Engineer: The target is a DUF6514 family protein from Eubacteriales, possibly just one domain of it: MIRYRAEKRTFQAENATPYESYCLSCERNGTLILQIADLSFSGPSVEQLAEQCNRLGLSPLHLRDVAEDFLAQGLSDGTPL

The starting binder is a nanobody, numbered sequentially along its chain: QVQLVESGGGPVEAGGSLRLSCAASGRSFLLYPYAWFRQAPGKEREFLSVLPPGRETPSIADSVKGRFTMSRDPAKITVYLQMNGLKPEDTAVYYCAAQPIENLGVRIRASDMDDWGQGTQVTVSS

A model of the two together, with the target as the first chain:
């Protein structure tokens, strides 16, 4: 079973302040198989995207396209991601 | 994979400013976290900043916080490093780097980057 979820993770670059961001994770039978990391600061936005991916039965092969559309939509209408 | 080309380096007087550009090409510009590193003679590459997808506010290394910032222009498929208050200690080769964000770990280190530019020299005179 393919499931998508929003996941908050802490990101750390060497000698910089850590920051938190939301990732879009794809799981098969409870095992993470693919993740678009560091997608947005907005948990609700990534949660809504994950929910949409689940409702549509999105194939993991299309995850990059969906993430790109999400990012492009945020940039074109000025919404901070 | 993404191809990266840095430009805008050169000599500059202490206290001056420079803006470096990193022109990107290839698929999925929006999905890549882009980062700036530098390498001074005899030193290891040093992380400076990262601007993840969808961000307008970069994460900046403590050593340059307040002086350096990073931005992007998706229309030009380009990321920038704005350097202000330059010091002789900032003399280095500056590199732009990228890593696909699929299945990425949460660490942002030089060893985790897949794609690098060729570098641009910045020389700060006293």
């Amino acid at each position: 079973m393919i499931r998508y979820r929003a996941e908050k993770r802490t990101f750390q670059a060497e000698n910089a302040t850590p920051y938190e961001s939301y990732c879009l994770s794809c799981e098969r039978n409870g095992t993470l198989i693919l993740q678009i990391a560091d997608l947005s600061f907005s948990g609700p936005s990534v949660e809504q995207l994950a929910e949409q991916c689940n409702r549509l039965g999105l194939s993991p092969l299309h995850l990059r396209d969906v993430a790109e559309d999400f990012l492009a939509q945020g940039l074109s209408d000025g919404t901070p991601l | 994979q993404v191809q990266l080309v840095e430009s805008g380096g050169g000599p500059v007087e202490a206290g001056g400013s420079l803006r470096l550009s990193c022109a990107a090409s290839g698929r999925s510009f929006l999905l890549y976290p882009y980062a700036w590193f530098r390498q001074a003679p005899g030193k290891e590459r040093e992380f400076l900043s990262v601007l993840p997808p969808g961000r307008e506010t970069p994460s900046i290394a403590d050593s340059v916080k307040g002086r350096f910032t990073m931005s992007r222009d998706p229309a030009k498929i380009t990321v920038y490093l704005q350097m202000n208050g330059l010091k002789p200690e900032d003399t280095a080769v500056y590199y732009c780097a990228a890593q696909p964000i699929e299945n990425l770990g949460v660490r942002i280190r030089a060893s985790d980057m897949d794609d690098w530019g060729q570098g641009t020299q910045v020389t700060v005179s006293s």

What is the site like?

Analyst: It spans a target helix running through Arg64 to Leu75, strands bearing Phe11, Tyr19 and Ile36, and loops that include Glu14 and Asp38. All structures and outcomes here are computed, not measured. The starting nanobody, our incumbent, has no reliable placement on the target.

Engineer: What does R55S/I101G do to the binder?

Analyst: It is predicted to impair binding. CDR2 loses a positive charge and CDR3 gains a flexible glycine, but neither design docks convincingly, so contacts cannot explain the decline.

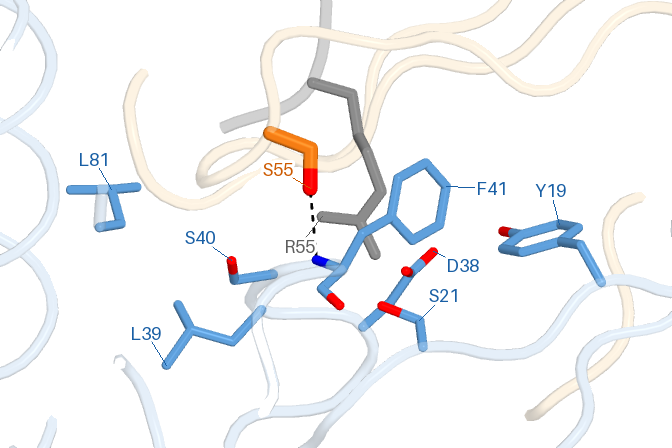
R55S near target Tyr19, Ser21 and Asp38, with the old side chain gray, the new one orange and target residues blue. Dashes in these pictures mark polar contacts in a single prediction; the text counts only contacts that most of the models share.

Engineer: How about P52Y/I101E?

Analyst: Predicted binding is weaker. A rigid CDR2 proline becomes aromatic and a hydrophobic CDR3 residue becomes acidic. The pose stays uncertain, and either substitution could be responsible.

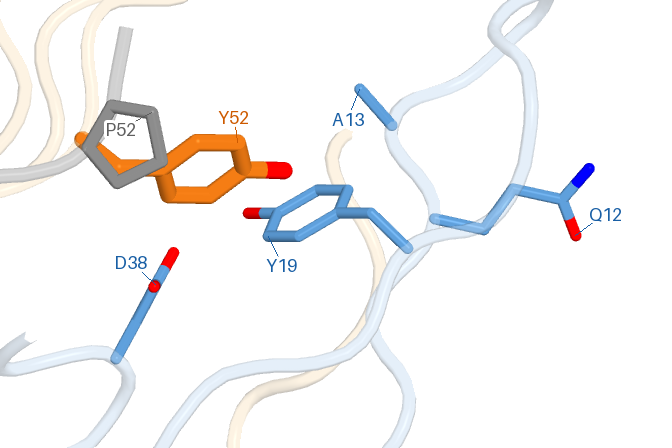
P52Y with target Gln12, Ala13, Tyr19 and Asp38.

Engineer: And G54R/I108H?

Analyst: Predicted binding is essentially unchanged, so the incumbent stays. Adding a charge to CDR2 and a polar ring to CDR3 yields no dependable pose.

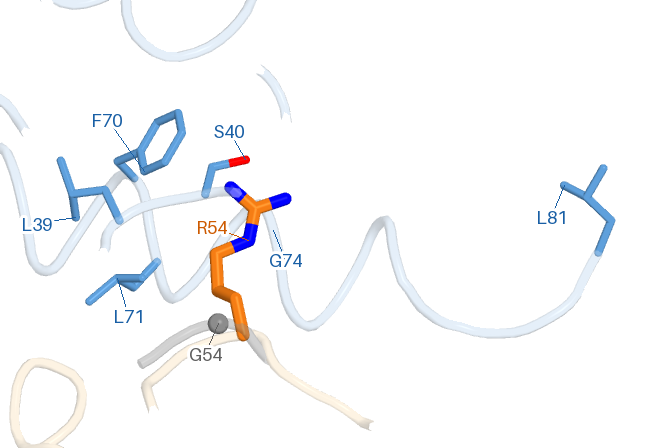
G54R with target Leu39, Phe70 and Leu71.

Engineer: What happens with E102Q alone?

Analyst: It is predicted to destabilize the complex. This CDR3 side chain keeps roughly its shape but loses its charge. That charge may matter, though no trustworthy pose identifies a partner.

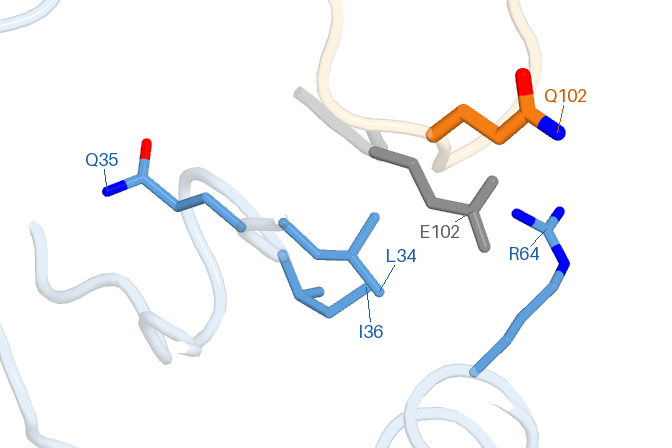
E102Q with target Leu34, Ile36 and Arg64.

Engineer: What about G54F, in CDR2?

Analyst: This candidate is predicted to impair binding. A bulky ring replaces glycine, but size alone is a poor explanation, since arginine there was tolerated alongside I108H. Placement remains unresolved.

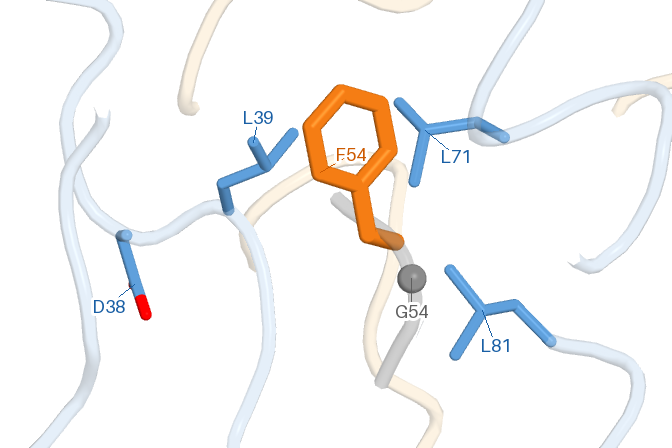
G54F with target Asp38, Leu39 and Leu71.

Engineer: How does R55G fare?

Analyst: Predicted binding hardly moves. This still unplaced binder can lose its CDR2 arginine side chain without evident cost, and we keep the incumbent.

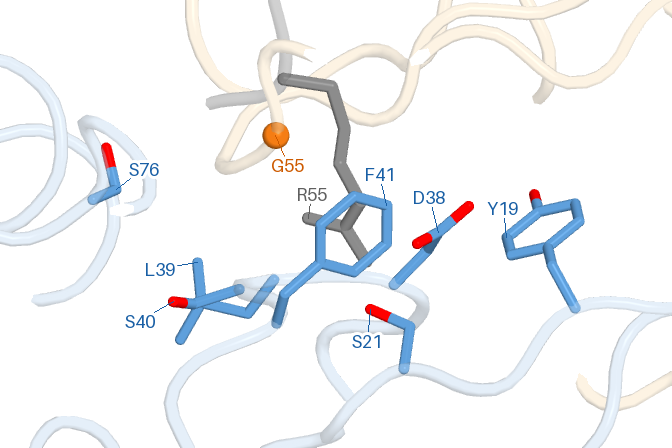
R55G with target Ser21, Asp38 and Phe41.

Engineer: And S59Y, further along CDR2?

Analyst: No real change in binding is predicted. Tyrosine keeps a hydroxyl and adds aromatic surface, yet the nanobody still finds no definite position.

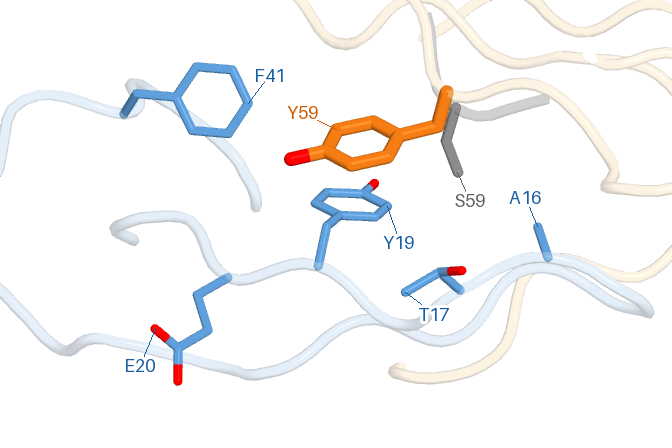
S59Y with target Ala16, Thr17 and Tyr19.

Engineer: What comes of L30M/N103V?

Analyst: The pair is predicted to destabilize the complex. CDR1 gets a more flexible hydrophobic side chain and CDR3 loses a polar amide. Without a credible pose, the cause is unclear.

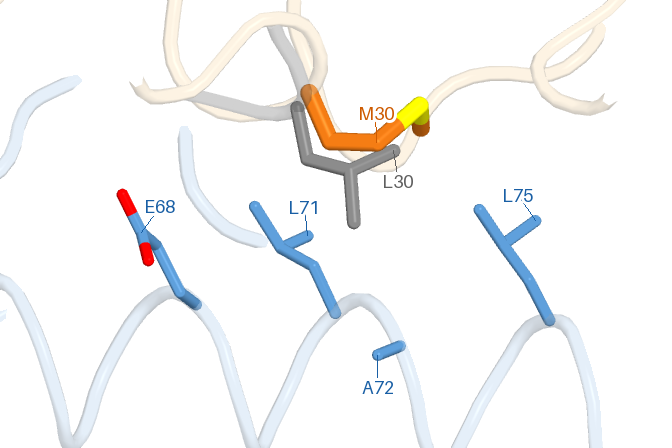
L30M with target Glu68, Leu71, Ala72 and Leu75.

Engineer: What about S28D/L30F?

Analyst: Predicted binding is weaker. These put an acid and an aromatic ring into CDR1, and there are no reliable contacts by which to judge either.

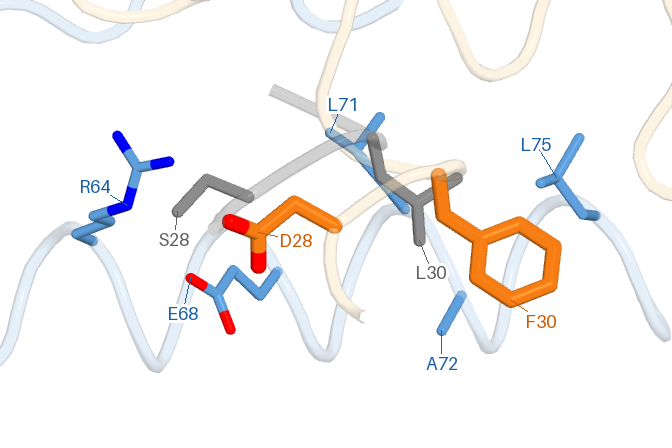
S28D/L30F with target Arg64, Glu68 and Leu71.

Engineer: And L30S/G54D?

Analyst: They are predicted to impair binding. CDR1 gives up hydrophobic surface, CDR2 gains a negative charge, and the docking is still too uncertain to say which matters.

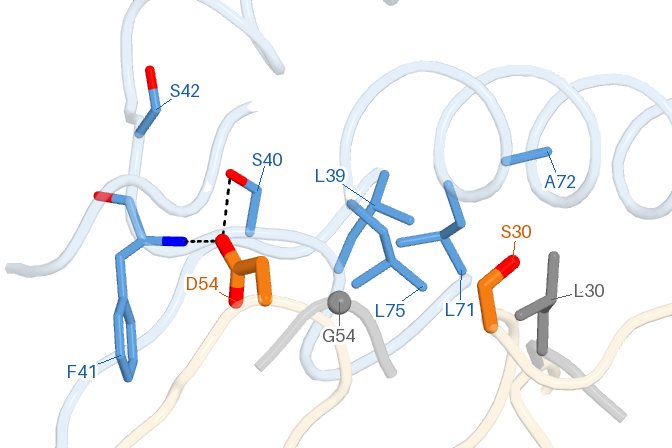
L30S/G54D with target Leu39, Leu71 and Leu75.

Engineer: How does L30E/V106N compare?

Analyst: Binding is predicted to be weaker, again without a settled pose. Hydrophobic residues in CDR1 and CDR3 turn polar. Every candidate replacing the binder's Leu30 has fallen behind, which suggests leucine suits that position, although each carried another substitution.

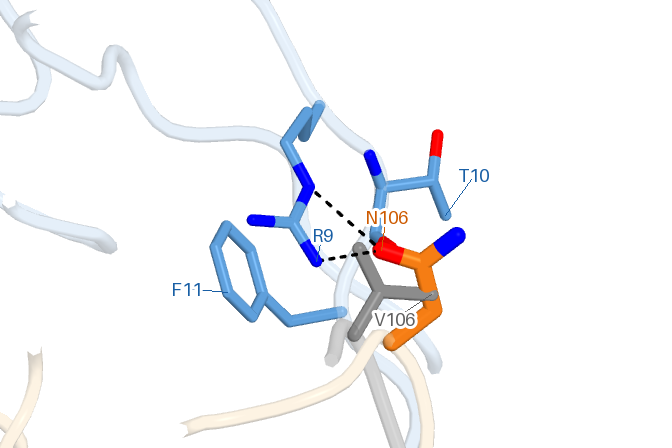
V106N with target Arg9, Thr10 and Phe11.

Engineer: What does R55L/S59G do?

Analyst: It is predicted to destabilize the complex. CDR2 loses a charge and a hydroxyl, but with no firm placement the reason is unknown. The starting design remains the incumbent.

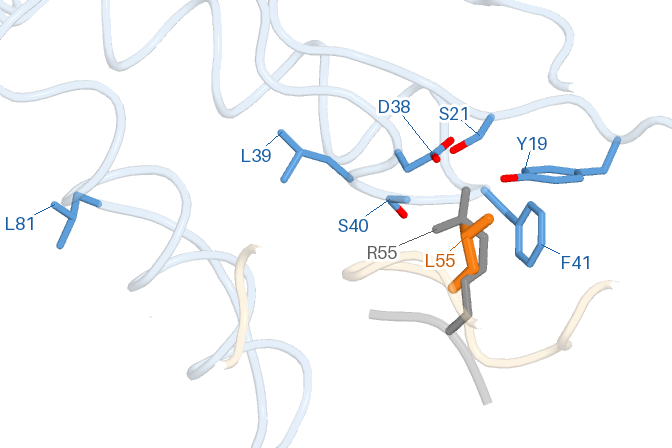
R55L with target Tyr19, Asp38 and Phe41.

Engineer: What about I101P?

Analyst: It is predicted to improve binding greatly, and becomes the incumbent. A defined pose appears, with the binder's Pro101 making a backbone-to-backbone hydrogen bond to target Ala37. Proline has no amide hydrogen, so its carbonyl must be the acceptor. Its ring restricts the backbone and may hold CDR3 in a shape that fits here. Glycine and glutamate offer no such restraint, though they appeared only in pairs.

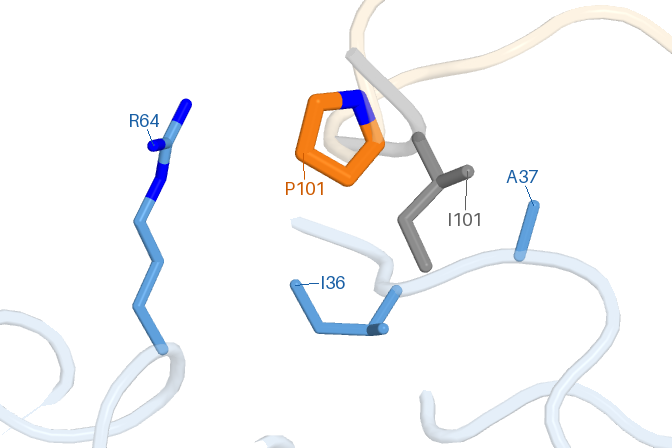
I101P with target Ile36, Ala37 and Arg64.

Engineer: On that background, how does E102Y/L104Y fare?

Analyst: Predicted binding is much weaker, and the defined pose is lost. In the incumbent, CDR3's Glu102 lies against target Leu34 and Ile36 and forms a salt bridge with Arg64, while the backbone of binder Leu104 hydrogen-bonds to target Arg9. Tyrosine cannot supply that salt bridge, and the rings may crowd the interface. Charge loss would also fit the E102Q result, but the two tyrosines' effects cannot be separated.

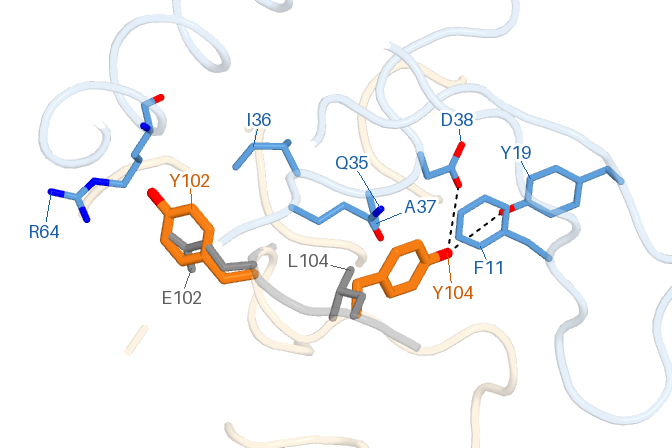
E102Y/L104Y with target Phe11, Gln35, Ile36 and Arg64.

Engineer: And S28T/I108G?

Analyst: The pair is predicted to stabilize the complex substantially, and joins I101P in the incumbent. In CDR1, Ser28 hydrogen-bonded to target Glu68, whereas Thr28 rests against Arg64 and Glu68. In CDR3, Ile108 made backbone hydrogen bonds with the backbones of target Gln12 and Glu14 and nestled against Ala13 and Tyr19. Gly108 only grazes Glu14.

Elsewhere, the backbones of binder Phe29 and Leu30 gain hydrogen bonds to target Glu68, and Leu30 also packs against it. Binder Phe47 loses contact with target Ala13, and binder Pro52 with Tyr19 and Asp38. The nanobody seems to reseat, with CDR1 closer against the helix. Threonine's extra methyl or glycine's small size could allow that, but neither is tested alone.

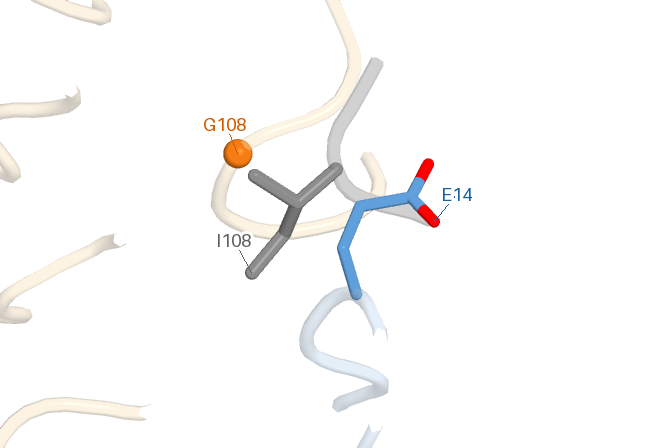
I108G with target Glu14, the old binder laid onto the new pose.

Engineer: What does R27K do in CDR1?

Analyst: Predicted binding stays about level, so the incumbent is kept. The binder's Arg27 forms a salt bridge with target Asp65, which the shorter lysine only brushes. Either that bridge contributes little, or a nearby positive charge suffices.

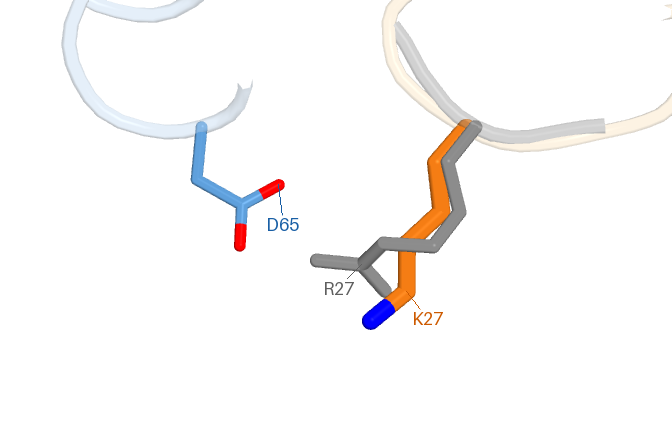
R27K with target Asp65.

Engineer: And R109Y, in CDR3?

Analyst: It is predicted to impair binding. The binder's Arg109 has a salt bridge to target Glu14, while tyrosine makes only glancing contact. That acidic loop residue probably prefers a positive partner to a neutral ring.

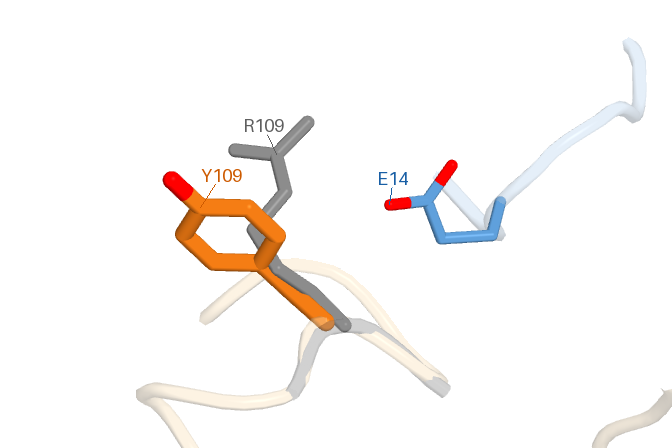
R109Y with target Glu14.

Engineer: Which design comes out best overall?

Analyst: The one carrying S28T/I101P/I108G: QVQLVESGGGPVEAGGSLRLSCAASGRTFLLYPYAWFRQAPGKEREFLSVLPPGRETPSIADSVKGRFTMSRDPAKITVYLQMNGLKPEDTAVYYCAAQPPENLGVRGRASDMDDWGQGTQVTVSS

Its predicted binding is far stronger than the starting design's, though confidence in the interface is only moderate.

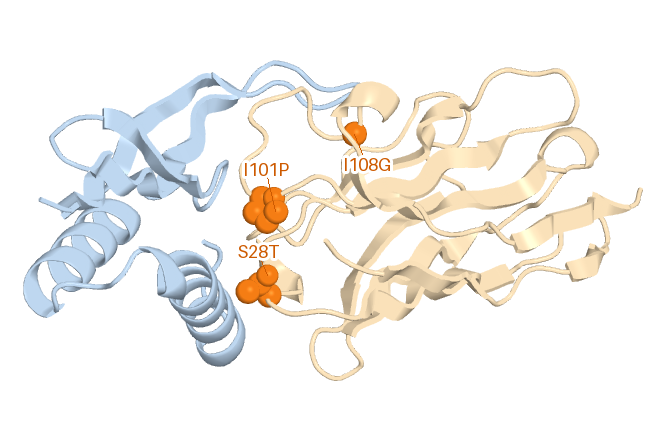
The final complex, with the target pale blue, the binder pale orange and side chains that differ from the start as orange spheres.

Engineer: So what does this target want from a binder?

Analyst: The predictions favor a CDR3 with proline at 101, whose backbone meets target Ala37, and complementary charges: binder Glu102 opposite target Arg64, and binder Arg109 opposite target Glu14. The loop's Leu104, Val106 and Arg107 cover the target surface from Arg9 to Glu14, with Arg107 adding backbone hydrogen bonds.

Along the helix, they favor CDR1 backbone hydrogen bonds to target Glu68, with the binder's hydrophobic Leu30 and Leu31 against target Leu71 and its neighbors. Thr28 and Gly108 are supported as a pair, and position 27 accepts arginine or lysine. In CDR2, Arg55 pairs with target Asp38 and Ser59 reaches the backbone of target Glu14 and Asn15, but their substitutions all predate a defined pose, so their importance is uncertain.

The predictions argue against removing the charge at binder position 102 or 109, placing tyrosines at 102 and 104 together, or putting phenylalanine at 54. More tentatively, they discourage replacing Leu30.